Antibody recognition of a putative bacterial gamma-glutamylcyclotransferase

The target was a putative bacterial gamma-glutamylcyclotransferase: MERLFVYGTLAPGRSNHYVLEDISGNWEAATLTAYMLDEGWGLEQGFPGIVPSDEGKEVRGSVFSSDHLSEYWSMIDEFEGSDYQRVLVQVRIESDEVIEAYVYALAT

The starting binder was an antibody Fv, its heavy and light chains each numbered sequentially: VH: QITLKESGPTLVKPTQTLTLTCTFSGFSLTNHHIELSWIRQPPGKALEWLASIDARDRQYYNPSLKSRLTVTKDTSKNQVVLTMTNMDPVDTATYYCARLSGTTFLYWGQGTLVTVSS VL: DIQMTQSPSSLSTSVGDRVTITCRASQDIRFMLAWYQQKPGKAPKLLIYDADDLQSGVASRFSGSGSGTDFTFTISSLQPEDVATYFCQQGANVPSTFGQGTKLEIK

Here is the predicted structure of the unmutated complex.
Amino acid sequence: MERLFVYGTLAPGRSNHYVLEDISGNWEAATLTAYMLDEGWGLEQGFPGIVPSDEGKEVRGSVFSSDHLSEYWSMIDEFEGSDYQRVLVQVRIESDEVIEAYVYALAT
Amino acid sequence: QITLKESGPTLVKPTQTLTLTCTFSGFSLTNHHIELSWIRQPPGKALEWLASIDARDRQYYNPSLKSRLTVTKDTSKNQVVLTMTNMDPVDTATYYCARLSGTTFLYWGQGTLVTVSS
Amino acid sequence: DIQMTQSPSSLSTSVGDRVTITCRASQDIRFMLAWYQQKPGKAPKLLIYDADDLQSGVASRFSGSGSGTDFTFTISSLQPEDVATYFCQQGANVPSTFGQGTKLEIK
């Protein structure tokens, strides 16, 4: 069981959801703590993204949980491109439980 | 800095095809989480989303207008083009180019008023 | 499509007053709601994203709340420069949709 946190266009109902659509799994609401750069912060970056940090703010999103994500990480990494890196973070789900999930954060 | 600017005709006759160009700067349409959208606003009325295009040439259209709309892009010119066929006086509106990031439109062009009149 | 219904359609009140505008979505959009300010002849300006997050550079007198289908936008103390039309917008589903707007005036 691996998990991916999304906060943008990969979420259900959003324009890039097709990237994940054929992967069997479950969605649930979640939050993580990060700096959100460019699109919600007024700082120029050229593209949207987050930097996970205990000193950031709450970012709302969704967690996709699947036994099949290991088969698809190469495809998802290619979609996200070199502007992002996949990192492991702690997220809080609706039950208030803290779990680990991957997120695509701004590359350093 | 990020900017968007709409250009094209301001007066169109009924039945004609409208072609609008959004020229943008400060970013490239290469990141898959960026979409450029066309949104219109008739005078005194609500905003209506028309179409979007992303870095992989995926196009999204308002279902009520899909048969009349085409959105394309030219990444070498930093341009996105909207074509809307069979214009009618009810299509008179300010047409905006806007950049979708996440769930919101933070960056907007100034808009261009298109009047459809004989 | 998800319909967004705003209330009221217009509002006239005094400088210093608390202003409240509501937005209802026709189905659950979680927190994926934004509020915009639009002045005549200008493009909309993003004020609030994700229902209650203040956009950078926006005055702290603006706030939002709600989740699911019912959302509220508040100006804690109305200022003269706040005369504008205010719109909600859902970003949960394609197509993104907007409320019909609330025109705010000062008496």
């Amino acid at each position: 069981m691996e998990r991916l946190f999304v906060y943008g266009t990969l979420a259900p109902g959003r324009s890039n959801h097709y990237v994940l659509e054929d992967i069997s799994g479950n969605w649930e609401a979640a939050t993580l703590t990060a700096y959100m750069l460019d699109e919600g912060w007024g700082l120029e970056q050229g593209f949207p993204g987050i930097v996970p940090s205990d000193e950031g703010k709450e970012v709302r999103g969704s967690v996709f949980s699947s036994d099949h994500l290991s088969e698809y990480w190469s495809m998802i990494d290619e979609f996200e491109g070199s502007d992002y890196q996949r990192v492991l973070v702690q997220v809080r789900i609706e039950s208030d439980e803290v779990i680990e999930a991957y997120v695509y954060a701004l590359a350093t | 800095q990020i900017t968007l600017k709409e250009s094209g005709p301001t007066l169109v006759k009924p039945t004609q095809t409208l072609t609008l160009t959004c020229t943008f700067s400060g970013f490239s349409l290469t990141n898959h989480h960026i979409e450029l959208s066309w949104i219109r606003q008739p005078p005194g009325k609500a905003l209506e989303w028309l179409a979007s295009i992303d870095a992989r040439d995926r196009q999204y259209y308002n279902p009520s207008l899909k048969s009349r709309l085409t959105v394309t892009k030219d990444t070498s010119k930093n341009q996105v083009v909207l074509t809307m066929t069979n214009m009618d006086p009810v299509d008179t509106a300010t047409y905006y180019c806007a950049r979708l990031s996440g769930t919101t439109f933070l960056y907007w062009g100034q808009g261009t008023l298109v009047t459809v009149s004989s | 499509d998800i319909q967004m219904t705003q209330s009221p359609s217009s509002l006239s009140t005094s400088v210093g007053d608390r202003v409240t505008i509501t937005c209802r979505a026709s189905q659950d959009i979680r927190f994926m709601l934004a509020w915009y300010q639009q002045k005549p002849g200008k493009a909309p300006k993003l004020l609030i994203y994700d229902a209650d997050d203040l956009q950078s550079g926006v005055a702290s007198r603006f706030s939002g709340s709600g989740s699911g289908t019912d959302f509220t936008f508040t100006i804690s103390s109305l200022q003269p420069e706040d005369v504008a039309t205010y719109f909600c917008q859902q970003g949960a589903n394609v197509p993104s949709t907007f409320g019909q707007g609330t025109k705010l005036e000062i008496k």

The site consisted mostly of loops, with neighbouring helices and strands. Heavy CDR1 lay against target Phe47, Phe79, Glu80 and Tyr84, while both CDR3 loops met the target loop around Arg14. Acidic residues of light CDR2 faced target Lys57 and Arg60. All structures and shifts in binding were computed, and none was checked by experiment. Each design was compared with its parent, the best design up to that point.

The first design changed heavy leucine 100 to tryptophan, at a CDR3 position that only grazed target Arg14. By the model, binding was about as likely as before. The indole made no more of Arg14 than leucine had, and heavy Thr103 and Leu106 lost their packing on the target. The added bulk apparently found nothing to fill.

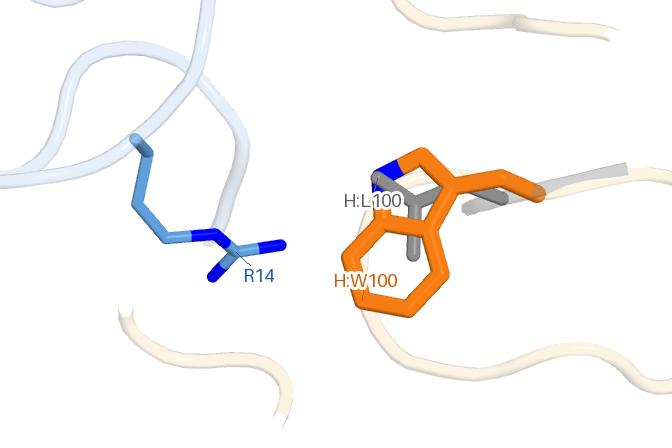
Heavy leucine 100 to tryptophan near target Arg14, with the old side chain gray, the new one orange and the target blue. Here and below, any dashes link polar atoms that lie close in one sampled model; some don't hold up in repeat predictions, and the text doesn't count them.

Light tyrosine 49 to glutamate replaced a framework residue hydrogen-bonded to target Lys57. The model found this design about as likely to bind as the parent. Although its charge complemented lysine, the shorter glutamate formed no lasting target contact, which suggested that the original bond contributed little.

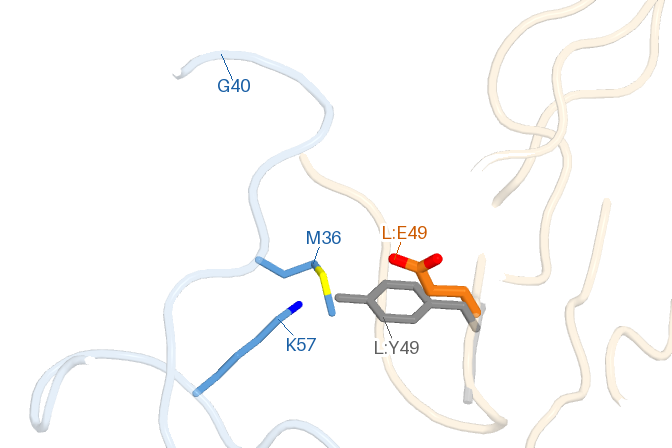
Light tyrosine 49 to glutamate, with target Met36, Gly40 and Lys57.

In light CDR2, glutamine 55, which brushed target Glu39 and Gly40, was changed to tyrosine. The predicted likelihood of binding held level. The ring packed against both residues, but heavy Thr103 and Leu106 lost their packing on target Arg14 and Glu39, so gains and losses may have cancelled.

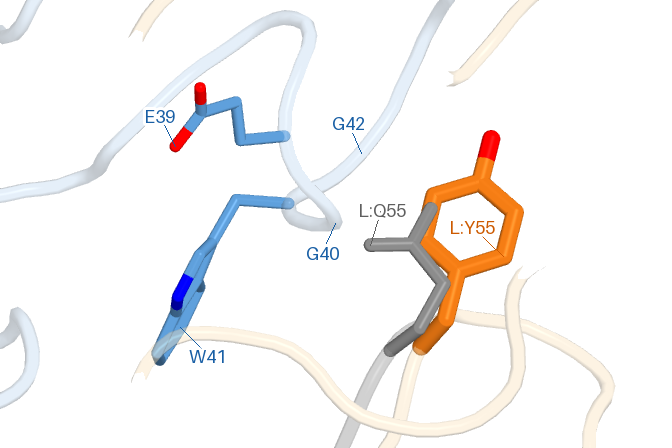
Light glutamine 55 to tyrosine beside target Glu39, Gly40, Trp41 and Gly42.

Heavy leucine 100, with its marginal contact to target Arg14, was next changed to histidine. This design was far less likely to bind, by the model. It could not be placed reliably on the target, leaving no contacts to interpret. Since tryptophan had been tolerated, the position may have needed a sizeable hydrophobic group to support the loop.

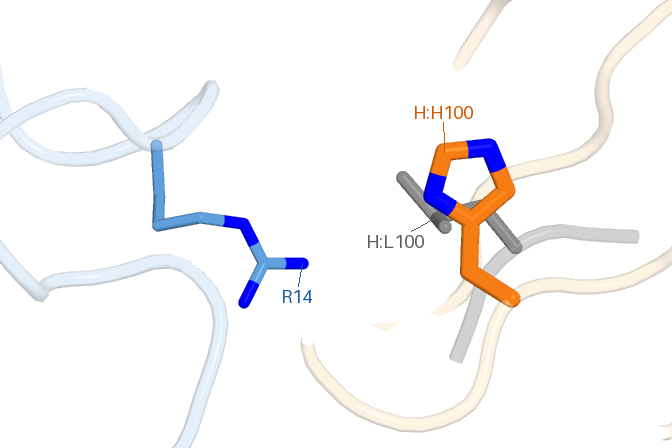
Heavy leucine 100 to histidine, with target Arg14.

Heavy arginine 56 to glutamate reversed the charge of a CDR2 residue resting on target Phe79. The model registered no real difference. Glutamate only skimmed target Tyr18 and Phe79, and heavy Thr103 and Leu106 again lost their packing. Neither the positive charge nor the long side chain seemed essential.

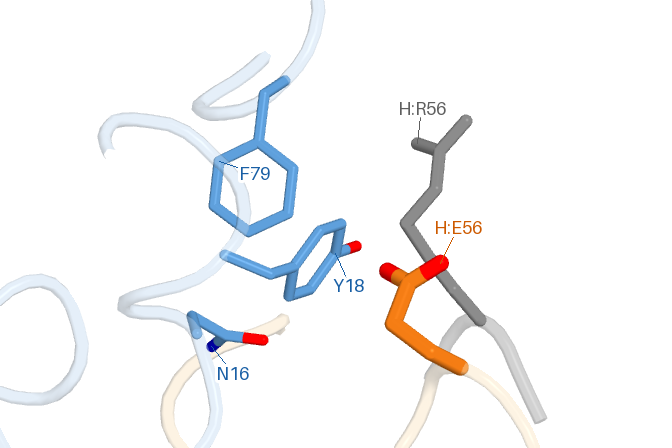
Heavy arginine 56 to glutamate near target Asn16, Tyr18 and Phe79.

With the starting binder still the parent, heavy histidine 32 was changed to asparagine. This CDR1 histidine had packed against target Phe79 and hydrogen-bonded to that residue's backbone, while its own backbone bonded to target Asn16. Binding became more likely in the model, and the design became the parent. Asparagine kept all these interactions, and heavy Leu106 gained packing on target Asp38. The compact amide may have met the same bonding geometry more easily, though the contacts did not clearly explain the gain.

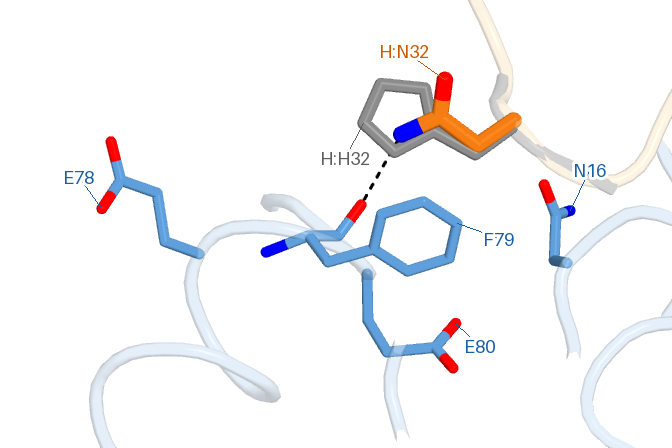
Heavy histidine 32 to asparagine among target Asn16, Glu78, Phe79 and Glu80.

Heavy arginine 99 to asparagine altered a CDR3 residue that hydrogen-bonded to the backbone of target Gly46. The model rated the design far less likely to bind than its parent. No dependable bound arrangement emerged. Arginine had also formed a salt bridge with target Asp38 in the starting complex, and the short, neutral asparagine probably lacked the reach and charge for this loop.

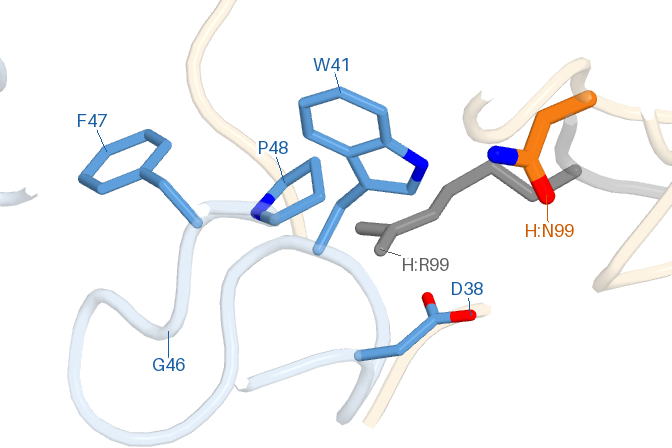
Heavy arginine 99 to asparagine, with target Asp38, Trp41, Gly46, Phe47 and Pro48.

Further along heavy CDR3, glycine 102 was changed to phenylalanine. The glycine had met the target through a backbone hydrogen bond to Arg14. The result was more likely to bind, by the model, and was carried forward. The backbone bond survived, and the ring settled against target Tyr7, Met36, Leu37, Pro48 and Gly49. Heavy Ser101 and Tyr107 gained contacts with target Asp38, although heavy Arg58 lost hydrogen bonds to target Ser15 and Asn16. Covering a largely hydrophobic patch that glycine could not reach was the likely benefit.

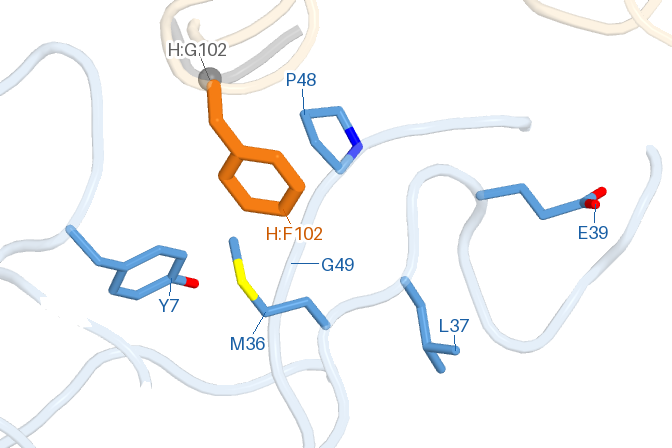
Heavy glycine 102 to phenylalanine among target Tyr7, Met36, Leu37, Glu39, Pro48 and Gly49.

On a parent now carrying heavy Asn32 and Phe102, heavy tyrosine 60 was changed to phenylalanine. This CDR2 tyrosine had lain against target Ser15 and hydrogen-bonded to its backbone. Predicted binding was essentially unchanged. Without the hydroxyl, the ring made only glancing contact, but heavy Arg58 recovered its bonds to target Ser15 and Asn16, perhaps in compensation.

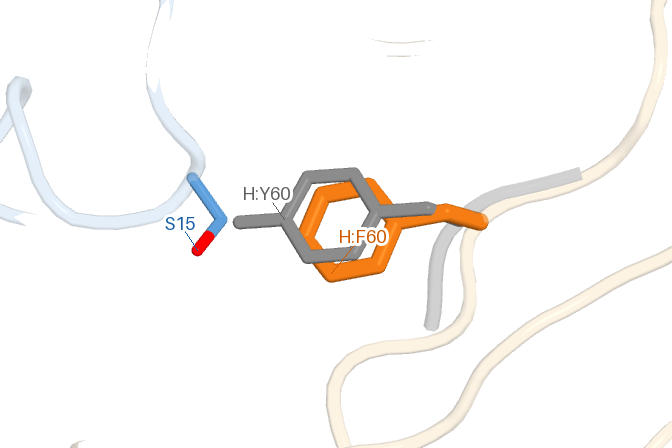
Heavy tyrosine 60 to phenylalanine beside target Ser15.

Light aspartate 52 to glutamine neutralized a CDR2 residue that formed a salt bridge with target Arg60. By the model, the design was neither more nor less likely to bind. Glutamine scarcely reached the arginine. Light Asp53 also paired with Arg60, which may have made the lost bridge dispensable.

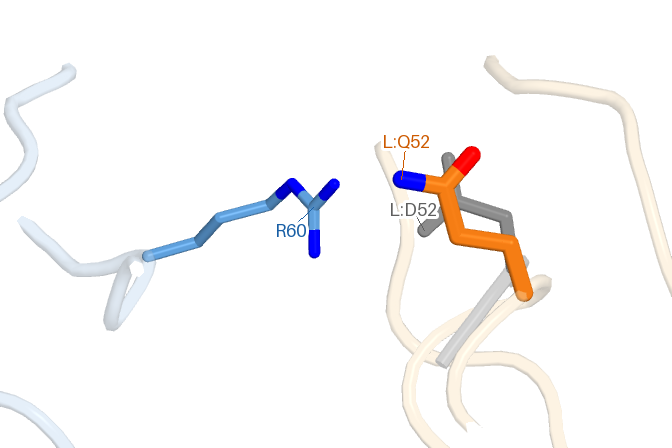
Light aspartate 52 to glutamine beside target Arg60.

Light asparagine 93, a CDR3 residue at the fringe of target Gly13 and Arg14, was changed to threonine. The prediction stayed about where it was. Threonine made the same faint contacts, consistent with a peripheral position that accepted either small polar residue.

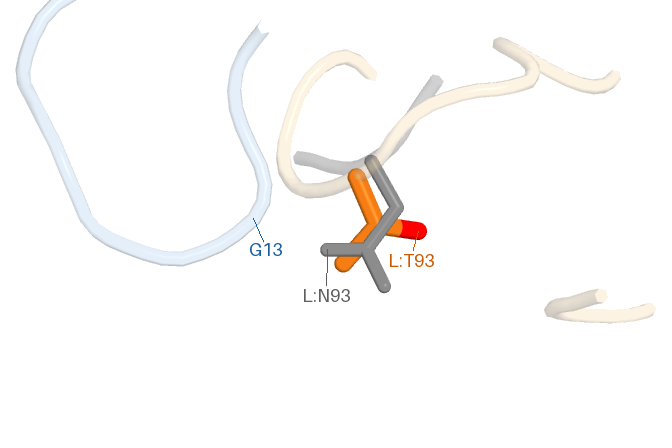
Light asparagine 93 to threonine near target Gly13.

Light alanine 51 to isoleucine enlarged a CDR2 residue that had no stable contact with the target. The model judged this design more likely to bind, and it became the parent. Isoleucine did not engage the target either, but contacts shifted in light CDR1. There Arg30 exchanged a hydrogen bond to target Ser62 for one to the backbone of target Pro12, and Phe31 gained packing on target Gly61. The branched side chain may have acted indirectly, by repositioning this neighbouring loop.

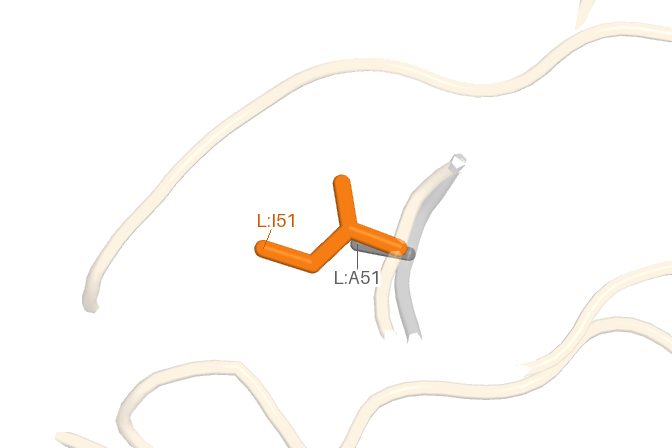
Light alanine 51 to isoleucine, with no target residue near enough to be drawn.

In light CDR3, glycine 91, whose backbone hydrogen-bonded to target Arg14, was changed to arginine. Modelled binding became far less likely. The backbone bond remained, but the new side chain lay against Arg14, bringing like charges together, and heavy Thr103 lost its packing there. Repulsion and crowding probably outweighed the contacts gained by heavy Ile34 and light Tyr49.

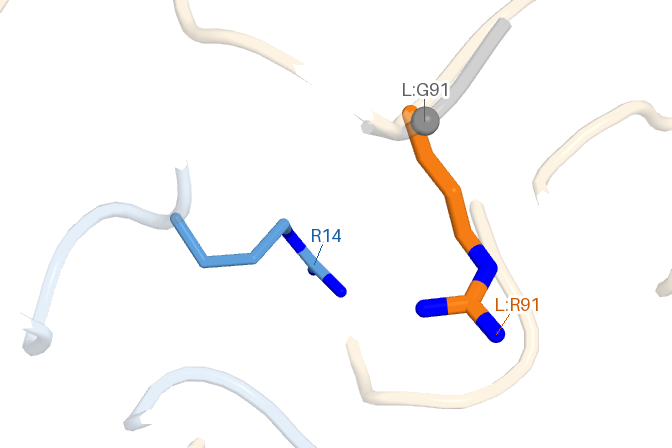
Light glycine 91 to arginine beside target Arg14.

Light arginine 30 to phenylalanine replaced the CDR1 residue that bonded to the backbone of target Pro12. Relative to the parent, the model found it much less likely to bind. The ring made no persistent target contact. A side chain unable to donate a hydrogen bond seemed poorly matched to this polar edge of the site.

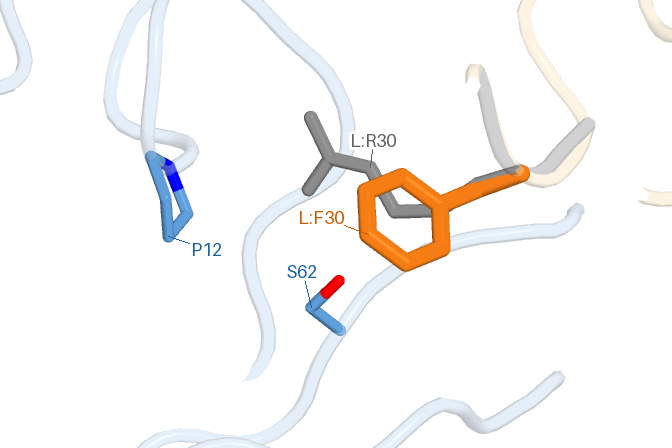
Light arginine 30 to phenylalanine, with target Pro12 and Ser62.

Light alanine 92, in loose contact with target Pro12, Gly13 and Arg14 from CDR3, was changed to tyrosine. This design was less likely to bind, by the model. Tyrosine engaged those residues no more closely. Light Arg30 moved from target Pro12 to Gly61 and Ser62, and heavy Phe27 lost its packing on target Gly46. The larger ring may have disturbed its neighbours while adding nothing itself.

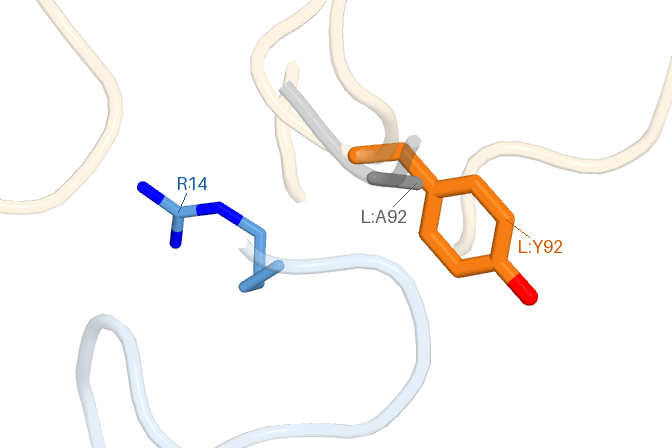
Light alanine 92 to tyrosine near target Arg14.

The best design combined heavy histidine 32 to asparagine, heavy glycine 102 to phenylalanine and light alanine 51 to isoleucine. By the model, it was far more likely to bind than the starting binder, and its interface was predicted with confidence.

Its sequence was: VH: QITLKESGPTLVKPTQTLTLTCTFSGFSLTNNHIELSWIRQPPGKALEWLASIDARDRQYYNPSLKSRLTVTKDTSKNQVVLTMTNMDPVDTATYYCARLSFTTFLYWGQGTLVTVSS VL: DIQMTQSPSSLSTSVGDRVTITCRASQDIRFMLAWYQQKPGKAPKLLIYDIDDLQSGVASRFSGSGSGTDFTFTISSLQPEDVATYFCQQGANVPSTFGQGTKLEIK

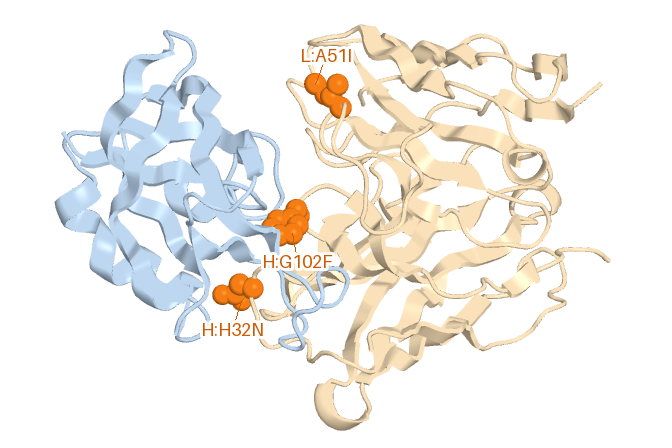
The whole final complex, with the target pale blue, the binder pale orange and the side chains that differ from the start as orange spheres.

Against this target, the predictions favored an aromatic ring at heavy 102, covering the patch around target Met36 and Pro48, and arginine at heavy 99, reaching target Asp38 and Gly46. They preferred asparagine at heavy 32, within a polar CDR1 where Asn31 and His33 also bonded to the target, and a hydrophobic residue at heavy 100. In the light chain they favored arginine at 30, isoleucine over alanine at 51, and small residues at 91 and 92 beside target Arg14. Heavy 56 and 60 and light 49, 52, 55 and 93 tolerated the single changes tried. The predictions disfavored histidine at heavy 100, the loss of either long hydrogen-bond donor at heavy 99 or light 30, and a bulky or positive side chain where light 91 and 92 met the target's Arg14 loop.